Q: What can a nanobody do with a loop tryptophan that has an arginine on one side and a glutamine on the other? It belongs to a PemK/MazF family toxin from the archaeon Halorussus, and these are the starting sequences.
Target: MKYDRGDVAFGVDPFGNGKNARPWVIVSDDTHPFYGEQYVALTLTSKTWYDDGVELRDDHWVRGGMPEDSKVVTWGLGSLAHDDLDPDRWQGTLRPTAVDTCVERAVGYMGLDRQHE
Starting nanobody: QVQLVESGGGLVQAGGSLRLSCAASRRLDNIGTVAWFRQAPGKEREFVAKILTYGGTTTYGDSVKGRFTISRDNAEYLVYLQMDSLKPEDTAVYYCAARFNFGSTVPESEFNYWGQGTQVTVSS

Predicted structure:
């Protein structure tokens, strides 16, 4: 199984350092030079009281969902190997427009708009 | 969070048929996996059938294979269990259960959301 843009699965937690799994949304597509072996992703959190991030609703999913209210942590960008993701904990797929919103927010943190200031 | 409510249980003669329904408080497409389990008095819970809400893949317990059919109503909130060729040994409380993932190798004991159950009694 290859993960496509919008897929949500549990994987490694490089920031948690004692937790083995947290959910990730894949934001890269088949133009990734190592597609099927590596992915670009944003992490999710159940801590929806954060002021920033993108809240997920049932209508953001093509199929699937999270059991708890969840946000995409749009500053929580990571590069994941295929084996860092758990195919037995695949939660479903977000709609392309929901992924677009998350990516636009994430790029906004990278200072692209201010290169000429 | 999902709430599940079973209906359609009752008394039926051996060889008869019965259809159970499970109503979910969220759309099935947002849940992942729905299953039926049953428990007879003094026995452990037994897996009956499961359906992945994406793709429609179904799996059956050996004791019901060929007699029971699990299905869903697309774009709605219902999962059905059609039970044919019923036997007195099928007498049990039937439970609807759900989990939020599509993994096919995950043990059935990892279902975290359960209905209250509906009684099925098969008389000889």
């Amino acid at each position: 199984m290859k993960y496509d843009r919008g897929d949500v699965a549990f994987g490694v937690d490089p920031f948690g350092n004692g937790k083995n799994a947290r959910p990730w949304v894949i934001v890269s597509d088949d133009t990734h030079p190592f597609y099927g072996e590596q992915y670009v992703a944003l992490t999710l959190t159940s801590k929806t009281w954060y002021d920033d991030g993108v809240e997920l609703r049932d209508d953001h999913w093509v199929r699937g969902g999270m059991p708890e209210d969840s946000k995409v942590v749009t500053w929580g960008l990571g590069s994941l190997a295929h084996d860092d993701l758990d195919p037995d904990r695949w939660q479903g797929t977000l709609r392309p427009t929901a992924v677009d919103t998350c990516v636009e927010r994430a790029v906004g943190y990278m200072g692209l708009d201010r290169q000429h200031e | 969070q999902v709430q599940l409510v079973e209906s359609g249980g009752g008394l039926v003669q051996a060889g008869g048929s019965l259809r159970l329904s499970c109503a979910a408080s969220r759309r099935l497409d947002n849940i992942g996996t729905v299953a039926w389990f049953r428990q007879a008095p003094g026995k452990e819970r037994e897996f009956v059938a499961k359906i992945l809400t994406y793709g429609g893949t179904t799996t059956y317990g050996d004791s019901v294979k060929g007699r029971f059919t699990i299905s869903r109503d697309n774009a709605e909130y219902l999962v059905y269990l059609q039970m044919d060729s019923l036997k007195p040994e099928d007498t049990a409380v039937y439970y609807c259960a759900a989990r939020f993932n599509f993994g096919s190798t995950v043990p059935e004991s990892e279902f975290n959301y359960w209905g209250q159950g509906t009684q099925v009694t098969v008389s000889s």

A: The target's Trp90 gives it a broad aromatic surface to cover. In the starting model, the binder's Tyr54 (CDR2) and Phe102 (CDR3) both rest against it. Arg26 (CDR1) forms a salt bridge with the target's Asp58, and Phe100 (CDR3) lies on Met66 and Pro67. All structures and outcomes discussed here come from computation, not from laboratory measurement. Each trial is compared with the working design, which is replaced only by a variant predicted to be better.

Q: First trial, in CDR1 and CDR2: is N30G/Y54F likely to hurt the interaction with the target?

A: Yes, it likely hurts it, and by a large margin. Asn30's side chain hydrogen-bonds to the backbone of the target's Asp58 and Gly64, while Tyr54 packs against Arg63 and Trp90. The variant has no reliable modelled pose, so its new contacts can't be read. One plausible cause is that glycine has no side chain to replace asparagine's hydrogen bonds; Y54F removes only a hydroxyl.

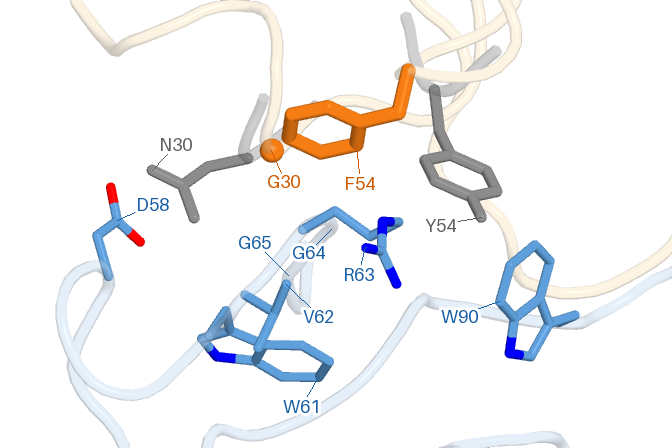
N30G and Y54F near the target's Asp58, Gly64, Arg63 and Trp90, with the old side chains gray, the new ones orange and the target's residues blue. In every panel, a dashed line is a polar contact in that particular model; only those that persist from model to model count as bonds in the text.

Q: Would the R26E/S104T/Y113K variant, with one mutation in CDR1 and two in CDR3, hurt the binder's grip on the target?

A: Yes, it is predicted to weaken binding severely. Arg26 pairs with the target's Asp58, Tyr113 packs on Pro67, and Ser104 only grazes Asp88. No trustworthy pose shows what replaces them. R26E probably matters, since it sets a negative charge facing a negative charge, but the trial doesn't separate the three mutations.

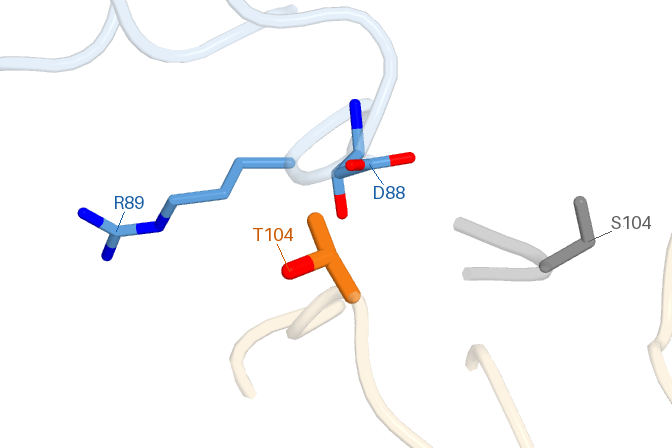
S104T near the target's Asp88 and Arg89, laid onto the earlier pose.

Q: Is the Y54W/N101G variant, in CDR2 and CDR3, predicted to be the better binder here?

A: Yes, predicted better, and both mutations are carried forward. Trp54 still packs on the target's Arg63, though this model loses the contact with Trp90. Asn101 had packed on Arg89; Gly101 merely skims Trp90 and Gln91. Phe102 now reaches Arg63 as well. A larger aromatic ring against a positively charged arginine may help, but the two mutations can't be credited separately.

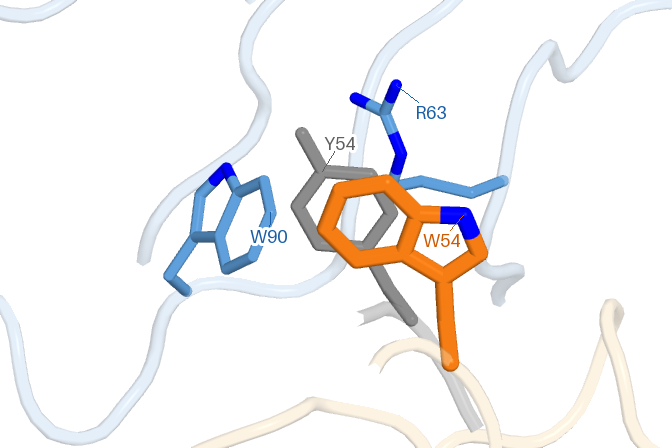
Y54W near the target's Arg63 and Trp90.

Q: From that working design, is D29Q/F100H/G103W likely to hurt the interaction?

A: No, it should actually help, so all three mutations join the working design. Residue 29 (CDR1) keeps its backbone-to-backbone hydrogen bond with the target's Gly64. His100 keeps Phe100's packing on Gly65, Met66 and Pro67, and its backbone hydrogen bond to Gln91. Residue 103 changes most: glycine only brushed Asp88, whereas Trp103 packs on Phe10 and Arg89 and hydrogen-bonds to Gln91. Ser104 gains hydrogen bonds with Asp88, while Arg26 loses one to Met66's backbone. The tryptophan's added surface is a likely contributor, though the mutations came together.

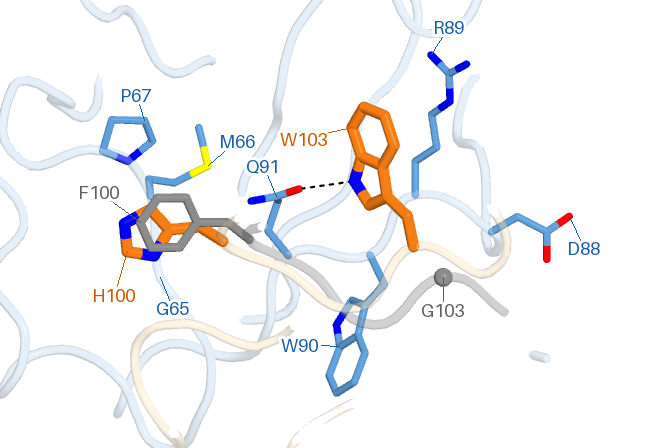
F100H and G103W near the target's Gly65, Met66, Pro67, Arg89 and Gln91.

Q: Would the W54V/H100W/W103G variant hurt the binder's grip?

A: Yes, the models expect much weaker binding. Val54 keeps Arg63 but loses Trp90. Trp100 still covers Gly65, Met66 and Pro67, without the backbone hydrogen bond to Gln91. Gly103 gives up Phe10, Arg89 and Gln91. The simplest inference is lost aromatic surface at 54 and 103, with no way yet to rank the mutations.

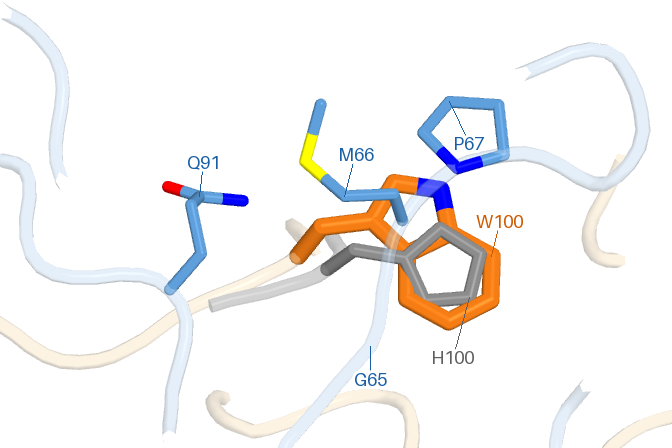
H100W near the target's Gly65, Met66, Pro67 and Gln91.

Q: What if His100 stays? Is the W54V/W103G variant predicted to be the better binder?

A: No, predicted far worse. The model doesn't settle on a dependable pose, but the working design's contacts show what is at stake: Trp54 on Arg63 and Trp90, and Trp103 on Phe10, Arg89 and Gln91. The previous drop therefore doesn't require H100W. Smaller side chains at 54 and 103 appear to be enough together.

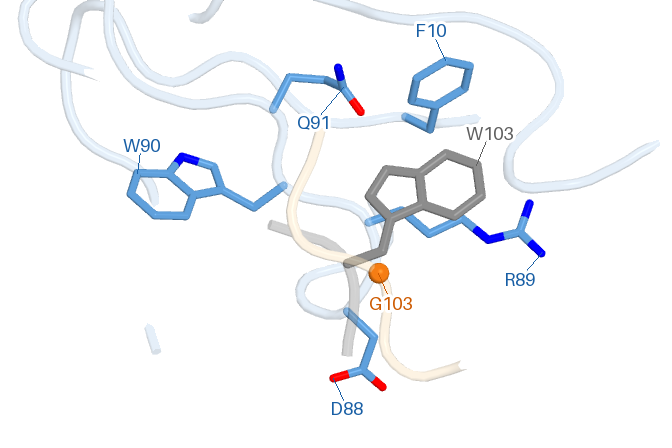
W103G near the target's Phe10, Asp88, Arg89 and Gln91, laid onto the earlier pose.

Q: Is G101L/W103Y, which keeps an aromatic ring at 103, likely to hurt the interaction?

A: Yes, it likely hurts it badly. Tyrosine is aromatic and polar, yet smaller than tryptophan. Leucine adds bulk where Gly101 lightly touches the target's Gly65, Trp90 and Gln91. Either change could be responsible, and without a confident pose the contacts don't decide between them.

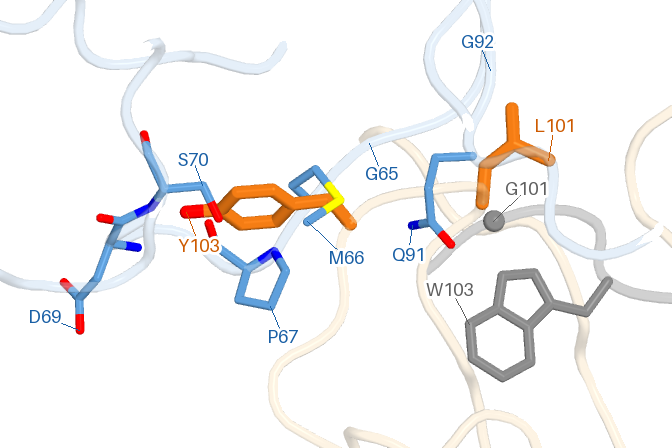
W103Y and G101L near the target's Gly65, Met66, Pro67 and Gln91, laid onto the earlier pose.

Q: Would the G101S/F102I/S104N variant, all in CDR3, hurt the binder's grip?

A: Yes, it is predicted to weaken binding greatly. Phe102 packs across the target's Arg63, Gly64, Trp90, Gln91 and Gly92, and shares a backbone hydrogen bond with Trp90. Isoleucine is greasy but not aromatic, which may suit Trp90 less well. Ser104's contacts with Asp88 are also put at risk, and the new arrangement can't be modelled with confidence.

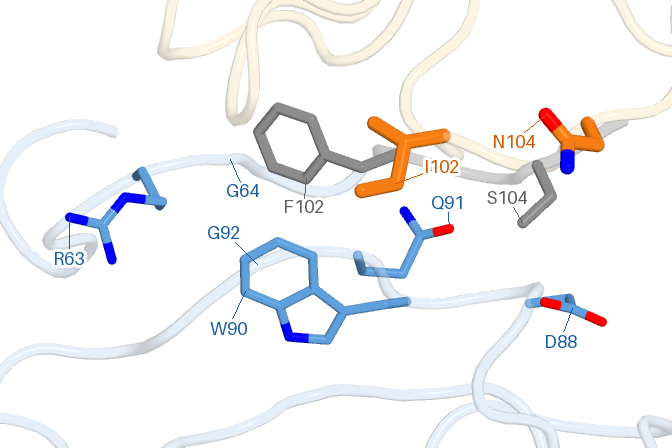
F102I and S104N near the target's Arg63, Asp88, Trp90 and Gln91, laid onto the earlier pose.

Q: Is the H100W/W103G variant, with Trp54 kept, predicted to be the better binder?

A: No, predicted far worse. Trp100 retains both the packing and the backbone hydrogen bond to Gln91, so that region looks intact. Gly103 again loses Phe10, Arg89 and Gln91, and Trp54 slips off Trp90. Losing Trp103's surface is the likelier problem, although H100W isn't cleared.

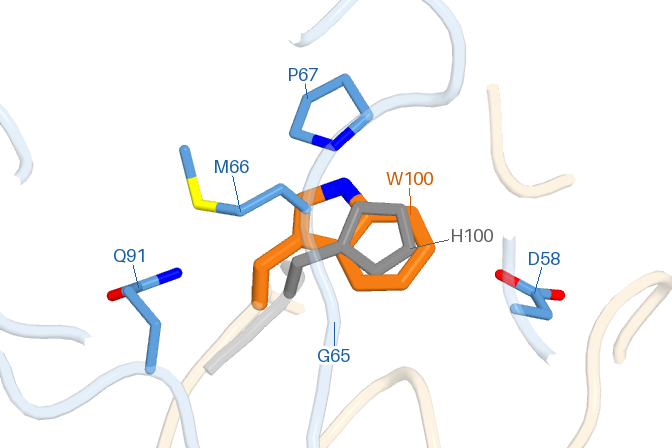
H100W near the target's Asp58, Gly65, Met66, Pro67 and Gln91.

Q: Is N30F/R99G/G101A likely to hurt the interaction?

A: Yes, it likely hurts it, again by a wide margin. Phenylalanine can't form the side-chain hydrogen bonds that Asn30 makes to the backbone of Asp58 and Gly64, a reasonable suspect. Arg99 (CDR3) makes only slight contact with Phe10 and Gln91, and Gly101's contacts are light too. The pose is too uncertain to apportion the loss.

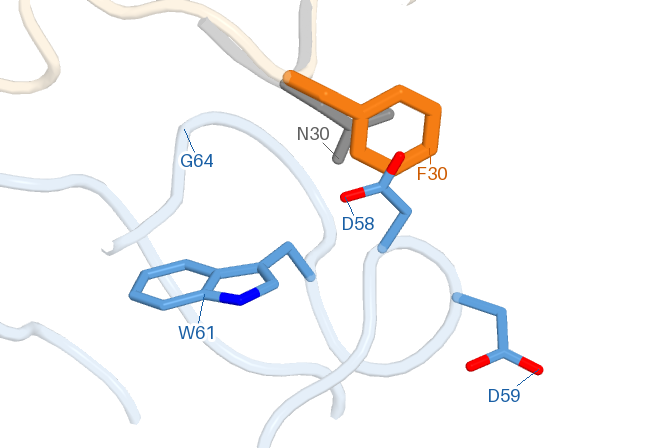
N30F near the target's Asp58, Asp59, Trp61 and Gly64, laid onto the earlier pose.

Q: Would the R26K/F102W variant hurt the binder's grip? Charge and aromaticity are both preserved.

A: Yes, binding is expected to be far weaker. Lysine could in principle still pair with Asp58, and tryptophan is still aromatic. Perhaps the larger ring fits poorly in Phe102's place, but no solid pose confirms it, and the two mutations aren't separated.

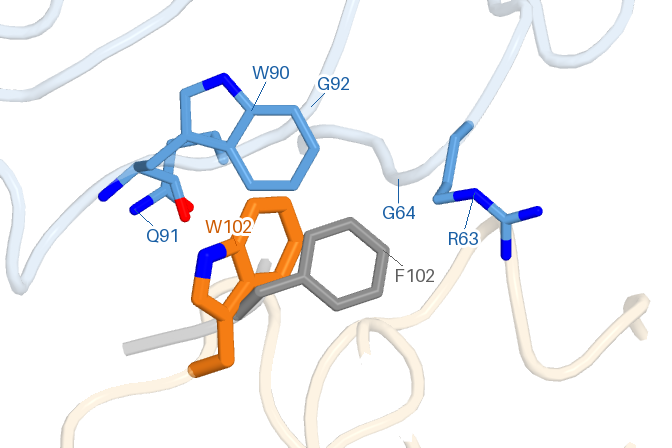
F102W near the target's Arg63, Gly64, Trp90, Gln91 and Gly92.

Q: Is the R26G/F102R variant predicted to be the better binder?

A: No, predicted much worse. Glycine removes the charge that pairs with Asp58. At 102, arginine brings a positive charge close to the target's own Arg63, so repulsion is a fair inference. The model offers no reliable view of the resulting contacts.

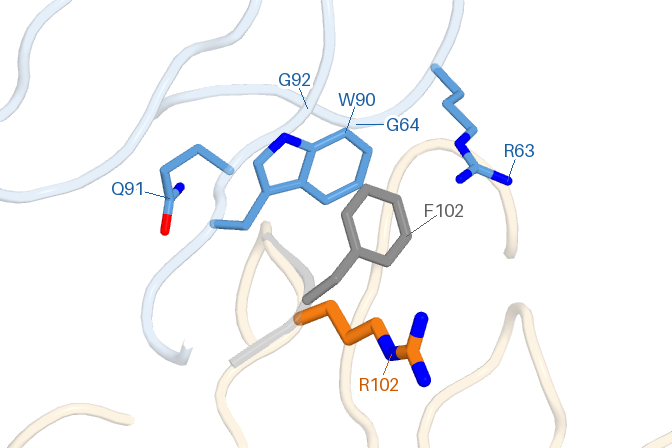
F102R near the target's Arg63, Gly64, Trp90, Gln91 and Gly92.

Q: Is R26K/R99K/Y113L likely to hurt the interaction?

A: Yes, it likely hurts it, and heavily. Arg99 and Tyr113 touch the target only lightly in the working design, at Phe10 and Gln91 and at Pro67. Arg26 holds the salt bridge to Asp58, yet lysine keeps that charge. These contacts don't really explain so large a drop, and the uncertain pose adds nothing.

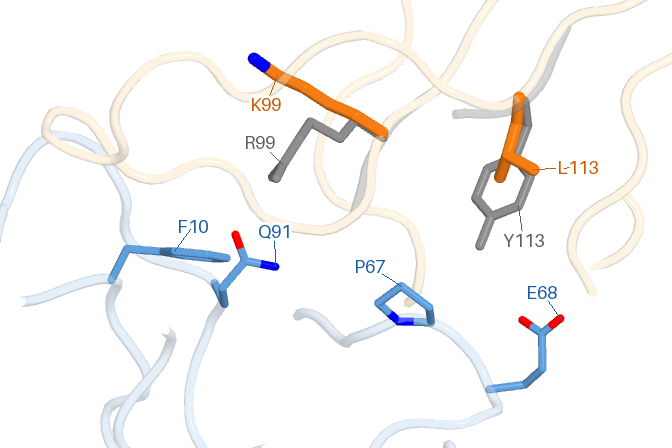
R99K and Y113L near the target's Phe10, Pro67, Glu68 and Gln91, laid onto the earlier pose.

Q: Would the H100Q/F102L variant hurt the binder's grip?

A: Yes, it is predicted to weaken binding strongly. Both mutations remove an aromatic ring, one beside Gly65, Met66 and Pro67, the other over Trp90 and its neighbors. That shared loss is a plausible cause, but with no firm pose it can't be assigned to either position.

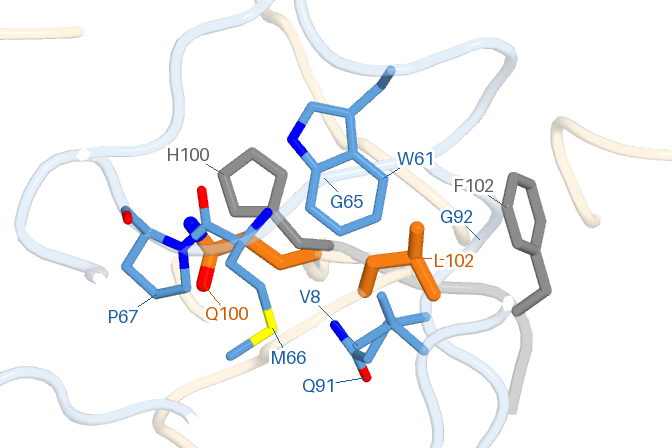
F102L and H100Q near the target's Met66, Pro67, Gln91 and Gly92, laid onto the earlier pose.

Q: Is the H100W/W103N variant predicted to be the better binder?

A: No, predicted far worse. Asn103 barely meets Asp88 and loses Phe10, Arg89 and Gln91. Trp100 keeps its packing but not its backbone hydrogen bond to Gln91, and Ser104's hydrogen bonds with Asp88 vanish. A small polar side chain probably can't replace Trp103's surface.

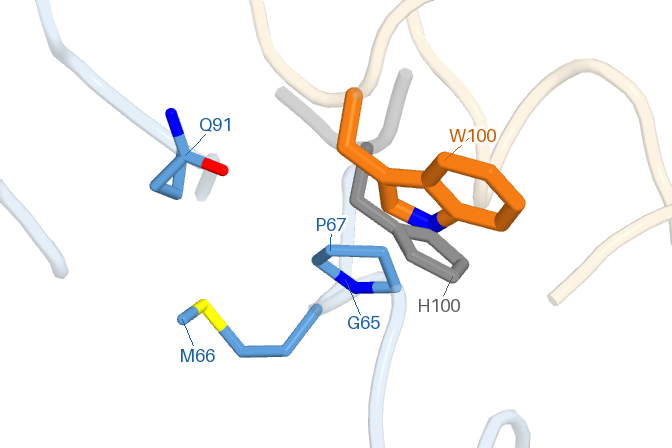
H100W near the target's Gly65, Met66, Pro67 and Gln91.

Q: Is H100L/F102N likely to hurt the interaction?

A: Yes, it likely hurts it a great deal. Asparagine is small and polar where Phe102 lies against Trp90, which is probably a poor exchange. Leucine also takes away the ring at 100. The pose is unclear, so the shares remain unknown.

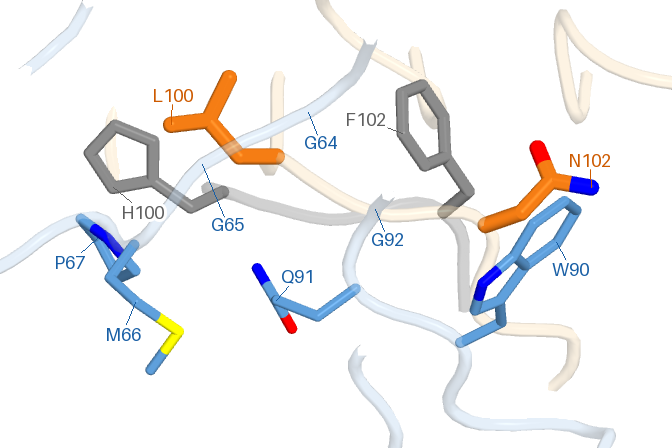
H100L and F102N near the target's Gly65, Met66, Pro67, Trp90 and Gln91.

Q: Would the H100F/G101D variant hurt the binder's grip?

A: Yes, a large loss is predicted. Phenylalanine occupied position 100 in the starting design, so it isn't inherently excluded. Aspartate adds charge and bulk at Gly101, which may be the greater burden, but no dependable pose tests that.

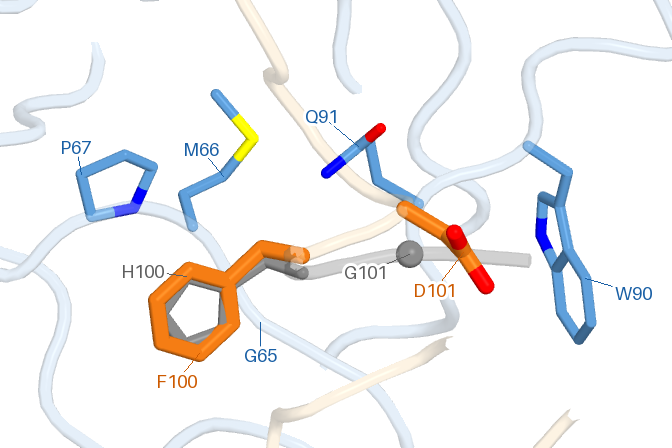
H100F and G101D near the target's Gly65, Met66, Pro67, Trp90 and Gln91, laid onto the earlier pose.

Q: Is the W54D/W103A variant predicted to be the better binder?

A: No, predicted far worse. Both tryptophans go, and with them the aromatic surface over Arg63 and Trp90 and over Phe10 and Arg89. That is the likely reason, although the new pose is unreliable.

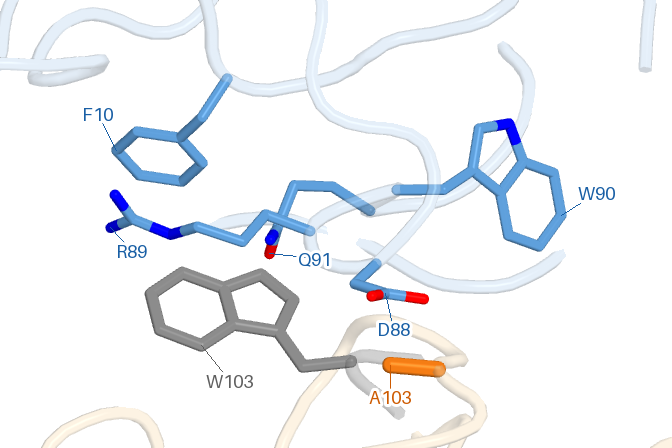
W103A near the target's Phe10, Asp88, Arg89, Trp90 and Gln91.

Q: Which design comes out on top overall?

A: The one carrying D29Q, Y54W, F100H, N101G and G103W. It is predicted to be far better than the start, with moderate confidence in its modelled interface.
Best design: QVQLVESGGGLVQAGGSLRLSCAASRRLQNIGTVAWFRQAPGKEREFVAKILTWGGTTTYGDSVKGRFTISRDNAEYLVYLQMDSLKPEDTAVYYCAARHGFWSTVPESEFNYWGQGTQVTVSS

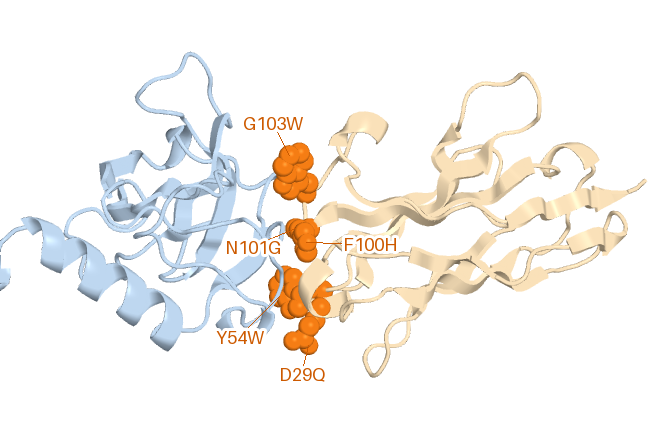
The whole final complex, with the target pale blue, the binder pale orange and the side chains that differ from the start as orange spheres.

Q: So what does this target want from a binder?

A: The predictions favor aromatic side chains over the Trp90 region. At 54 they favor tryptophan; valine and aspartate fall, as does phenylalanine alongside N30G. At 102 they favor phenylalanine, since isoleucine, leucine, tryptophan, asparagine and arginine all appear in losing variants. At 103 tryptophan is favored over glycine, alanine, asparagine and even tyrosine.

In CDR1, they favor arginine at 26 to meet Asp58, with lysine no proven substitute, and asparagine at 30 for its side-chain hydrogen bonds. Position 29 works through its backbone, and glutamine is accepted there. In CDR3, histidine at 100, glycine at 101 and serine at 104 are the safest choices.

The predictions advise against an acid at 26, shrinking 54 or 103, and adding bulk or charge at 101. Every trial combined mutations, so these are preferences for whole variants, not proven effects of single residues. The roles of 99 and 113 stay especially unclear.